Mutating a nanobody against a fibronectin type-III domain-containing protein

The surface in question on this fibronectin type-III domain-containing protein is a patch of short beta strands and neighbouring loops, mixing small hydrophobic side chains with polar and charged ones. The binder is a 114-residue nanobody. Nothing here comes from a binding experiment, and every structure and outcome is a prediction.

Target sequence: MKFYIYRGVGSSGELTKIAEVTDAKTYTDTGLQPKTIYRYAVSAYNGLRESAKSNIITVTTAEIPIATITLAIDKTSLEVGGTAKITVTVTPPNQTSGTPTLASTNTKVATVDNSGNVRAVGVGTTTITASLAGKTSNMLTLTVYEALANVSNLSSSNVTASGVTLSWT

Starting nanobody: QVQLQESGGGLVQAGGSLRLSCAASGSLTDDDAVGWYRQAPGKQREFVAISLRDFSRYAGSVKGRFTISRDNAKNTVYLQMNSLEPEDTAVYYCNVLTGDGDYWGQGTQVTVSA

The two are predicted to dock like this:
Amino acid sequence: MKFYIYRGVGSSGELTKIAEVTDAKTYTDTGLQPKTIYRYAVSAYNGLRESAKSNIITVTTAEIPIATITLAIDKTSLEVGGTAKITVTVTPPNQTSGTPTLASTNTKVATVDNSGNVRAVGVGTTTITASLAGKTSNMLTLTVYEALANVSNLSSSNVTASGVTLSWT
Amino acid sequence: QVQLQESGGGLVQAGGSLRLSCAASGSLTDDDAVGWYRQAPGKQREFVAISLRDFSRYAGSVKGRFTISRDNAKNTVYLQMNSLEPEDTAVYYCNVLTGDGDYWGQGTQVTVSA
Repeated sequence: MKFYIYRGVGSSGELTKIAEVTDAKTYTDTGLQPKTIYRYAVSAYNGLRESAKSNIITVTTAEIPIATITLAIDKTSLEVGGTAKITVTVTPPNQTSGTPTLASTNTKVATVDNSGNVRAVGVGTTTITASLAGKTSNMLTLTVYEALANVSNLSSSNVTASGVTLSWT
Repeated sequence: QVQLQESGGGLVQAGGSLRLSCAASGSLTDDDAVGWYRQAPGKQREFVAISLRDFSRYAGSVKGRFTISRDNAKNTVYLQMNSLEPEDTAVYYCNVLTGDGDYWGQGTQVTVSA
């Protein structure tokens, strides 16, 4: 007695034959995608004709949980108005939890978006982390300094044999 | 995706004023960091002004002369530039950092003649 195994991807749609077994009432399907809905039905074949398909079952394959989130940054010191870029690496790369959320502990010092773009907004220090599915990344410490401007209008006053007073803007 | 278009640049005499505008194609909120940067010929792009919520910062060279503002209802960022000096001559770029991206305009030329 042969049995024909039918499978469909998703919650609806056509089922297609993917395998058959002879003199067995079990089949192990492999090569499926994680966190994905599959539907199955089975029919019998006696050598002459095929039976009706069985009831249809619906299963969802398991998730692949994240292991680590790692942040790297191109600069850890900025002036106000300066920019930096964070690279986010999540392991394993085929995890099913999605994209991490990035956060700065003091947004008056620096802000970050979920693509890793950093903007320095005020003098001080802040810590940037990412989170996903209950996991957190390493911490990045960022220091922001006053924006530097060129000095101008240097002048002198009170010039003596041994001294001068300087002033500038 | 947010697109930014600057306007309001041009030629002005020293001591004059200009108001730059930056129109955003998407909605702006107070949680978006908005800013202005400039680049003079042969120089690196430099910070001018940034605004976030109730908070604004300016480069030392423009403090007291320039004011950043925004009108979220019009999706527009402004830079009021007063007491302009020849050293303010540059291409001025608008910037918006949102939760989902960092966006820049194409720039508008400001030229301050002596």

Numbering runs sequentially along each chain, without an antibody scheme. Each round mutates the reference, meaning the best design so far.

Round 1 changes arginine 57 to valine in CDR2 and asparagine 95 to serine in CDR3. The starting nanobody has no reliable placement on the target, so neither residue has known contacts. The pair underperforms in silico and is dropped. The variant has no dependable pose either, leaving no contacts to explain why.

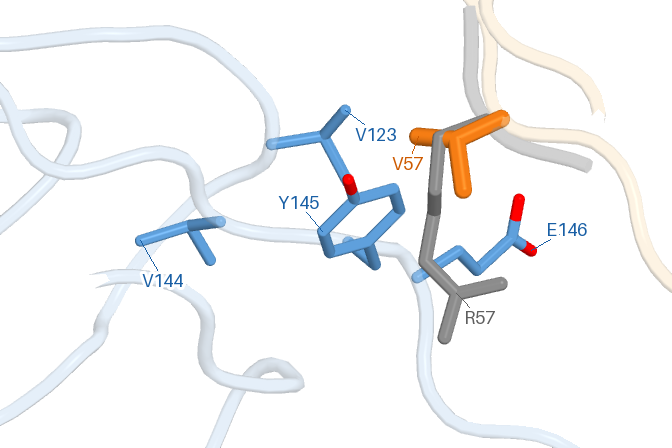
Arginine 57 to valine near target Val123 and Glu146, with the old binder laid onto the new pose (old side chain gray, new one orange, target residues blue). Throughout, dashed lines are the polar contacts of just the one model drawn; a bond that most other predictions lack is treated as absent in the text.

Round 2 changes glycine 99 to lysine in CDR3, again with no trustworthy contacts beforehand. This is predicted to strengthen binding greatly, and it becomes the reference. A credible pose appears, in which Lys99 hydrogen-bonds to the backbone of target Leu102 and Val112, packs on target Asn114 and forms a backbone-to-backbone hydrogen bond with it. A long polar side chain probably anchors the loop, and losing glycine's flexibility may also help.

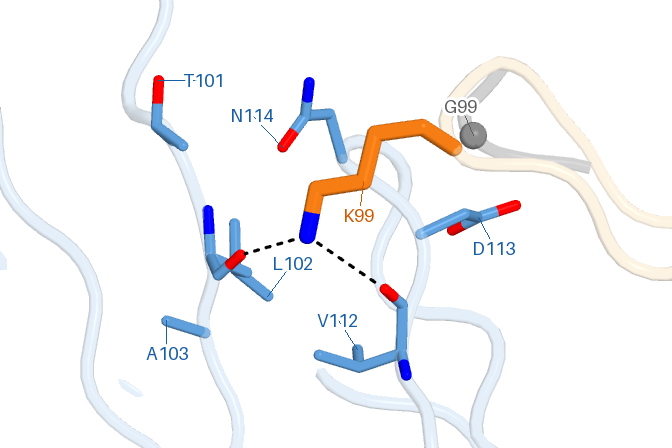
Glycine 99 to lysine, with target Leu102, Val112 and Asn114.

Round 3 combines isoleucine 50 to methionine in CDR2 with asparagine 95 to phenylalanine. Ile50 packs against target Arg119 and Val121, while Asn95 hydrogen-bonds to that same arginine. The variant is predicted to bind far worse and is discarded. Its pose becomes uncertain. Phenylalanine cannot replace the hydrogen bond and methionine has a different shape, but either could be responsible.

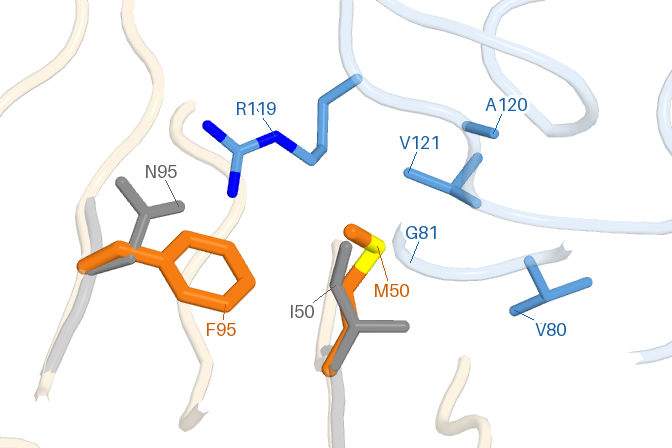
Isoleucine 50 to methionine and asparagine 95 to phenylalanine, laid onto the earlier pose near target Arg119 and Val121.

Round 4 tries isoleucine 50 to valine alone, shortening the side chain that rests on target Arg119 and Val121. The mutation is predicted to be very harmful, so isoleucine stays. No reliable pose survives the loss of one methyl group, which suggests that this spot needs to be filled closely.

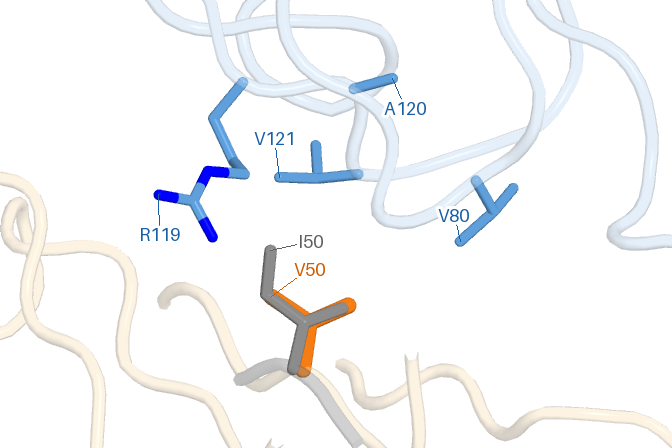
Isoleucine 50 to valine, with target Arg119 and Val121.

Round 5 changes leucine 52 to phenylalanine in CDR2, where the leucine touches target Thr107. It underperforms in silico and is set aside. The ring reaches target Thr107, Thr111 and Val121, but the binder's Lys99 stops packing on target Asn114. The added bulk may shift the nanobody enough to cost more than it gains.

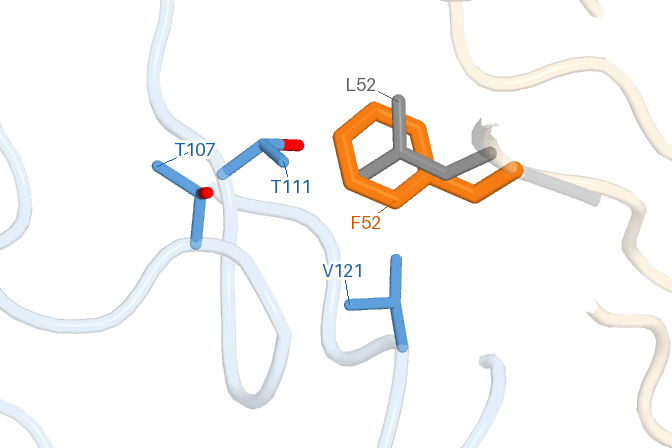
Leucine 52 to phenylalanine, with target Thr107, Thr111 and Val121.

Round 6 takes the same leucine 52 to isoleucine, reshaping the side chain that meets target Thr107. This variant outperforms the reference in silico and replaces it. Ile52 packs on target Thr111. Since the size is unchanged, branching closer to the backbone probably fits this threonine-lined surface better.

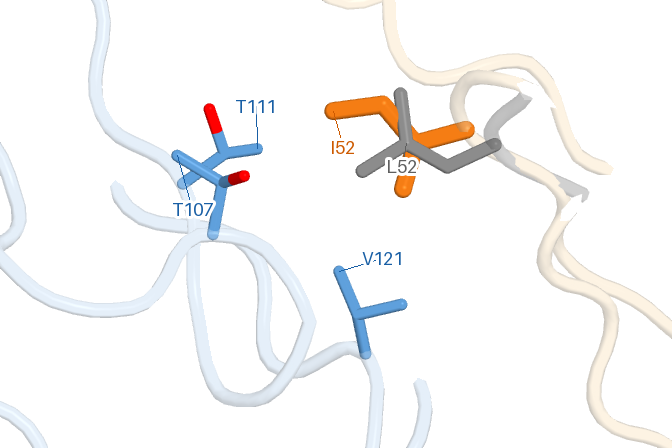
Leucine 52 to isoleucine, with target Thr107, Thr111 and Val121.

Round 7 pairs isoleucine 52 to glutamine with lysine 99 to tyrosine. Ile52 lies on target Thr111, and Lys99 shares a backbone hydrogen bond with target Asn114. Together the mutations are predicted to weaken binding sharply, and neither is kept. The nanobody can no longer be placed confidently. Lost hydrophobic packing or an ill-fitting ring could each be the cause.

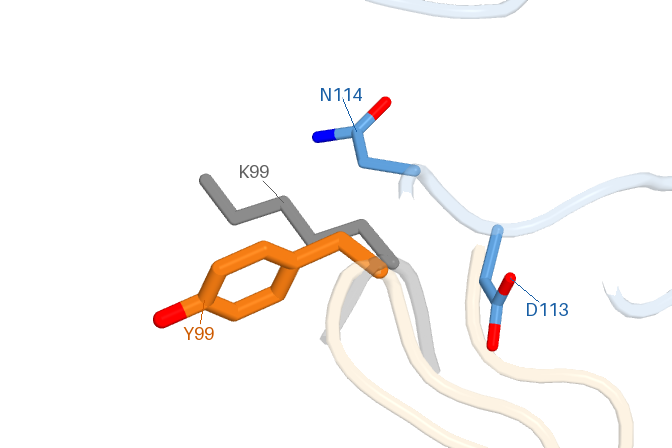
Lysine 99 to tyrosine, laid onto the earlier pose beside target Asp113 and Asn114.

Round 8 changes leucine 97 to proline in CDR3. The leucine packs across target Thr111, Asp113 and Arg119. Predicted binding is far worse, so leucine remains. There is no dependable pose. Proline restricts the backbone and lacks an amide hydrogen, so it may distort the loop that carries the binder's Lys99.

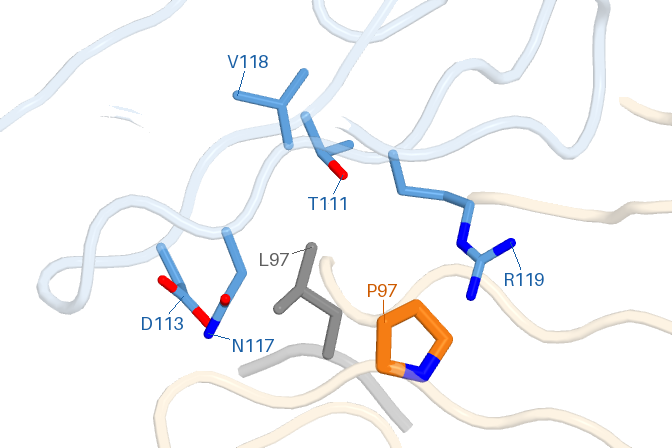
Leucine 97 to proline, with target Thr111, Asp113 and Arg119.

Round 9 changes aspartate 102 to asparagine in CDR3. The aspartate packs on target Asn117 and forms a salt bridge with target Arg119. The swap is predicted to be harmful and is not adopted. Asparagine keeps the packing but offers the arginine only a neutral hydrogen bond. With shape nearly unchanged, the missing charge is the likely reason.

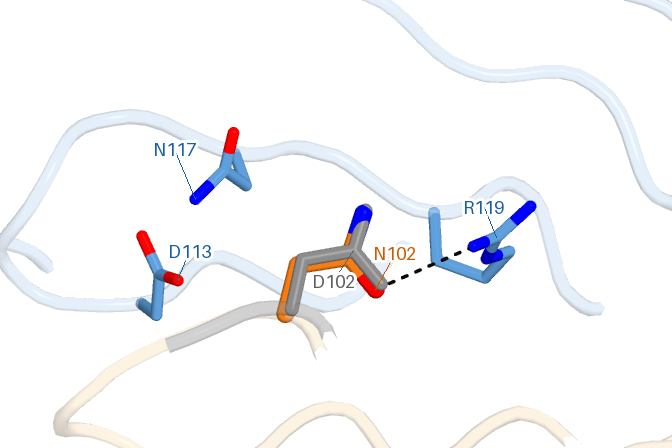
Aspartate 102 to asparagine, with target Asn117 and Arg119.

Round 10 makes two CDR2 mutations, arginine 53 to aspartate and phenylalanine 55 to tyrosine. Arg53 has no consistent partner, while Phe55 lies against target Lys108, Val121 and Gly122. The pair is predicted to be helpful and becomes the reference. Tyr55 keeps those contacts, and Asp53 still has no regular partner. Elsewhere, the binder's Ile52 gains packing on target Lys108, and its Arg57 gains a salt bridge to target Glu146. A more negative loop may suit the target's lysine, but neither mutation can be credited alone.

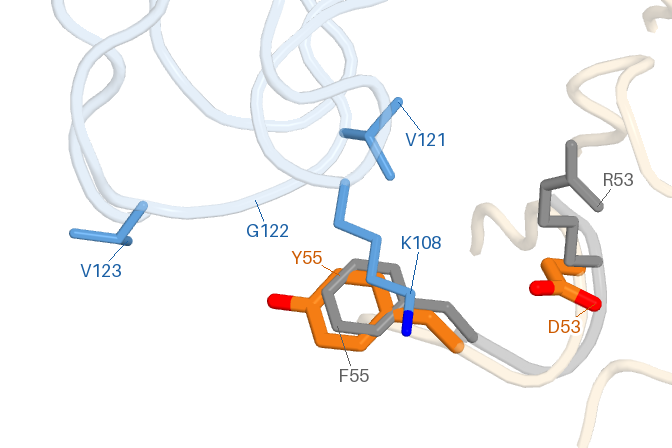
Phenylalanine 55 to tyrosine and arginine 53 to aspartate, with target Lys108, Val121 and Gly122.

Round 11 changes arginine 57 to threonine. The arginine packs on target Val80 and pairs with target Glu146. The mutation is predicted to be harmless, with no real gain, so the reference stands. Thr57 hydrogen-bonds to the backbone of target Val121, while the binder's Tyr55 loses touch with target Gly122. The salt bridge seems replaceable, perhaps because the new bond compensates.

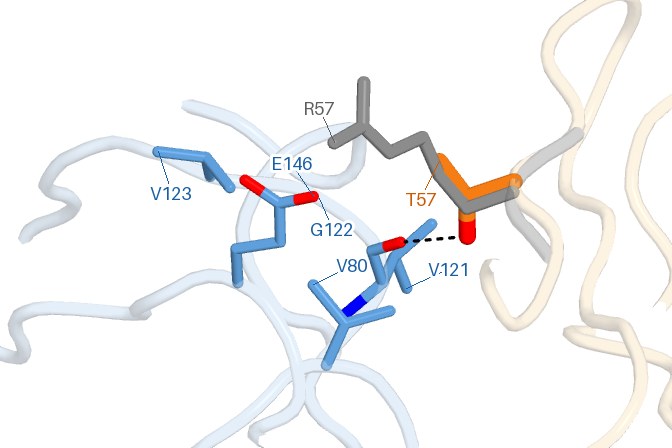
Arginine 57 to threonine, with target Val80, Val121 and Glu146.

Round 12 changes alanine 33 to glutamine in CDR1, where the alanine only grazes target Thr111. The variant underperforms badly in silico and is dropped. Gln33 packs on target Arg119, but the binder's Leu97 loses that contact, and its Ile52 comes off target Thr107 and Thr111. The longer side chain apparently crowds its neighbours away from the target.

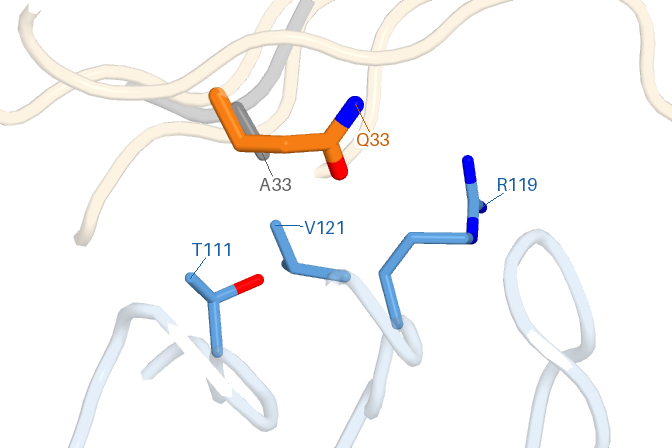
Alanine 33 to glutamine, with target Thr111, Arg119 and Val121.

Round 13 changes lysine 99 to glutamine. The lysine hydrogen-bonds to the backbone of target Leu102, Val112 and Asn114. Predicted binding is about the same, and lysine is retained. Glutamine keeps the bonds to target Leu102 and Asn114, loses the one to Val112, and adds packing and another hydrogen bond with Asn114. Reach and hydrogen bonding therefore seem to matter more here than charge.

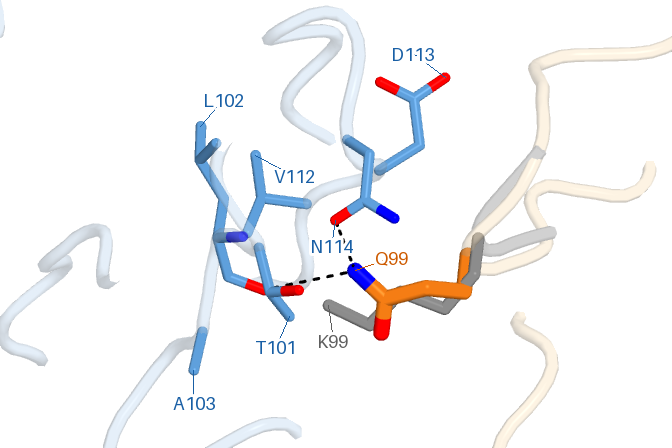
Lysine 99 to glutamine, with target Leu102, Val112 and Asn114.

Round 14 combines tyrosine 55 to glutamine with leucine 97 to serine. Tyr55 covers target Lys108, Val121 and Gly122, and Leu97 covers target Thr111, Asp113 and Arg119. The pair makes little difference in silico and is not carried forward. Gln55 packs on target Lys108 and hydrogen-bonds to the backbone there and at Val121. Ser97 touches and hydrogen-bonds to target Arg119. The binder's Asp53 gains a salt bridge to target Lys108, while its Arg57 loses one and its Ile52 loses packing. Polar gains plausibly offset the losses. Serine being tolerated in this pair also suggests that proline's problem was its backbone.

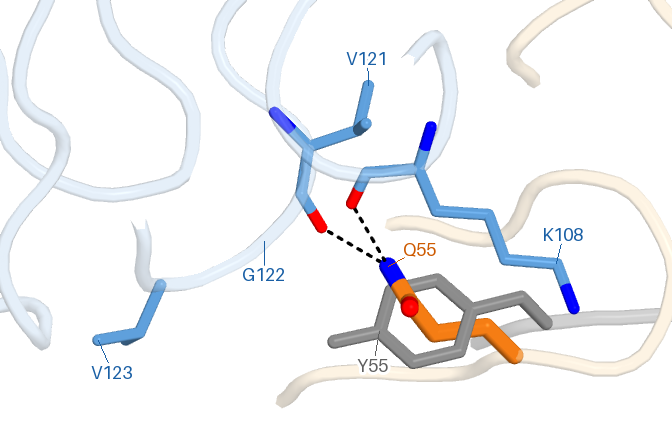
Tyrosine 55 to glutamine, with target Lys108, Val121 and Gly122.

Round 15 changes isoleucine 50 to asparagine, at the contact with target Arg119 and Val121. This is predicted to weaken binding severely, and isoleucine stays. Asn50 hydrogen-bonds to the backbone of target Ala120 and Val121 and still touches the valine, but no longer packs on Arg119. The binder's Ile52 and Tyr55 each lose a contact too. Hydrogen bonds appear a poor substitute for a close hydrophobic fit here.

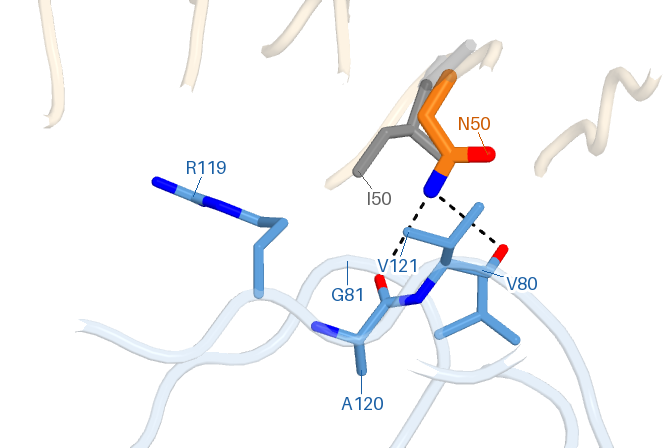
Isoleucine 50 to asparagine, with target Arg119, Ala120 and Val121.

The best design comes from round 10 and carries glycine 99 to lysine, leucine 52 to isoleucine, arginine 53 to aspartate and phenylalanine 55 to tyrosine. It is predicted to bind far better than the start, although its modelled interface is only moderately certain.

Final nanobody: QVQLQESGGGLVQAGGSLRLSCAASGSLTDDDAVGWYRQAPGKQREFVAISIDDYSRYAGSVKGRFTISRDNAKNTVYLQMNSLEPEDTAVYYCNVLTKDGDYWGQGTQVTVSA

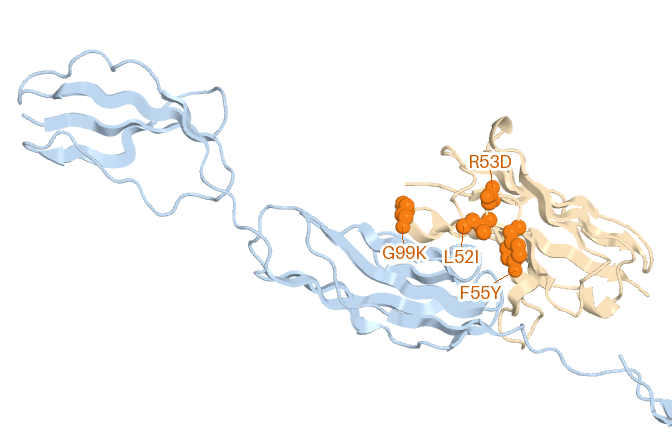
The whole final complex, with the target pale blue, the binder pale orange and side chains that differ from the start as orange spheres.

The predictions favor a binder that surrounds target Arg119, with a negative charge at binder position 102, isoleucine at 50, packing from Leu97, and hydrogen bonds from Asn95 and framework Tyr37. Binder position 99 wants a long hydrogen-bond donor, lysine or glutamine, to reach the target backbone around Leu102. Isoleucine is preferred at binder position 52, against target Thr107, Lys108 and Thr111. The binder's Asp54 pairs with target Lys108 and its Phe47 rests on target Val80 and Gly81, though these two and Tyr37 are never varied. Binder position 57 accepts threonine, and 55 and 97 accept small or flexible polar residues when changed together. The predictions argue against a shorter or polar side chain at binder position 50, bulk at 33 or 52, proline at 97, glycine at 99 and losing the charge at 102.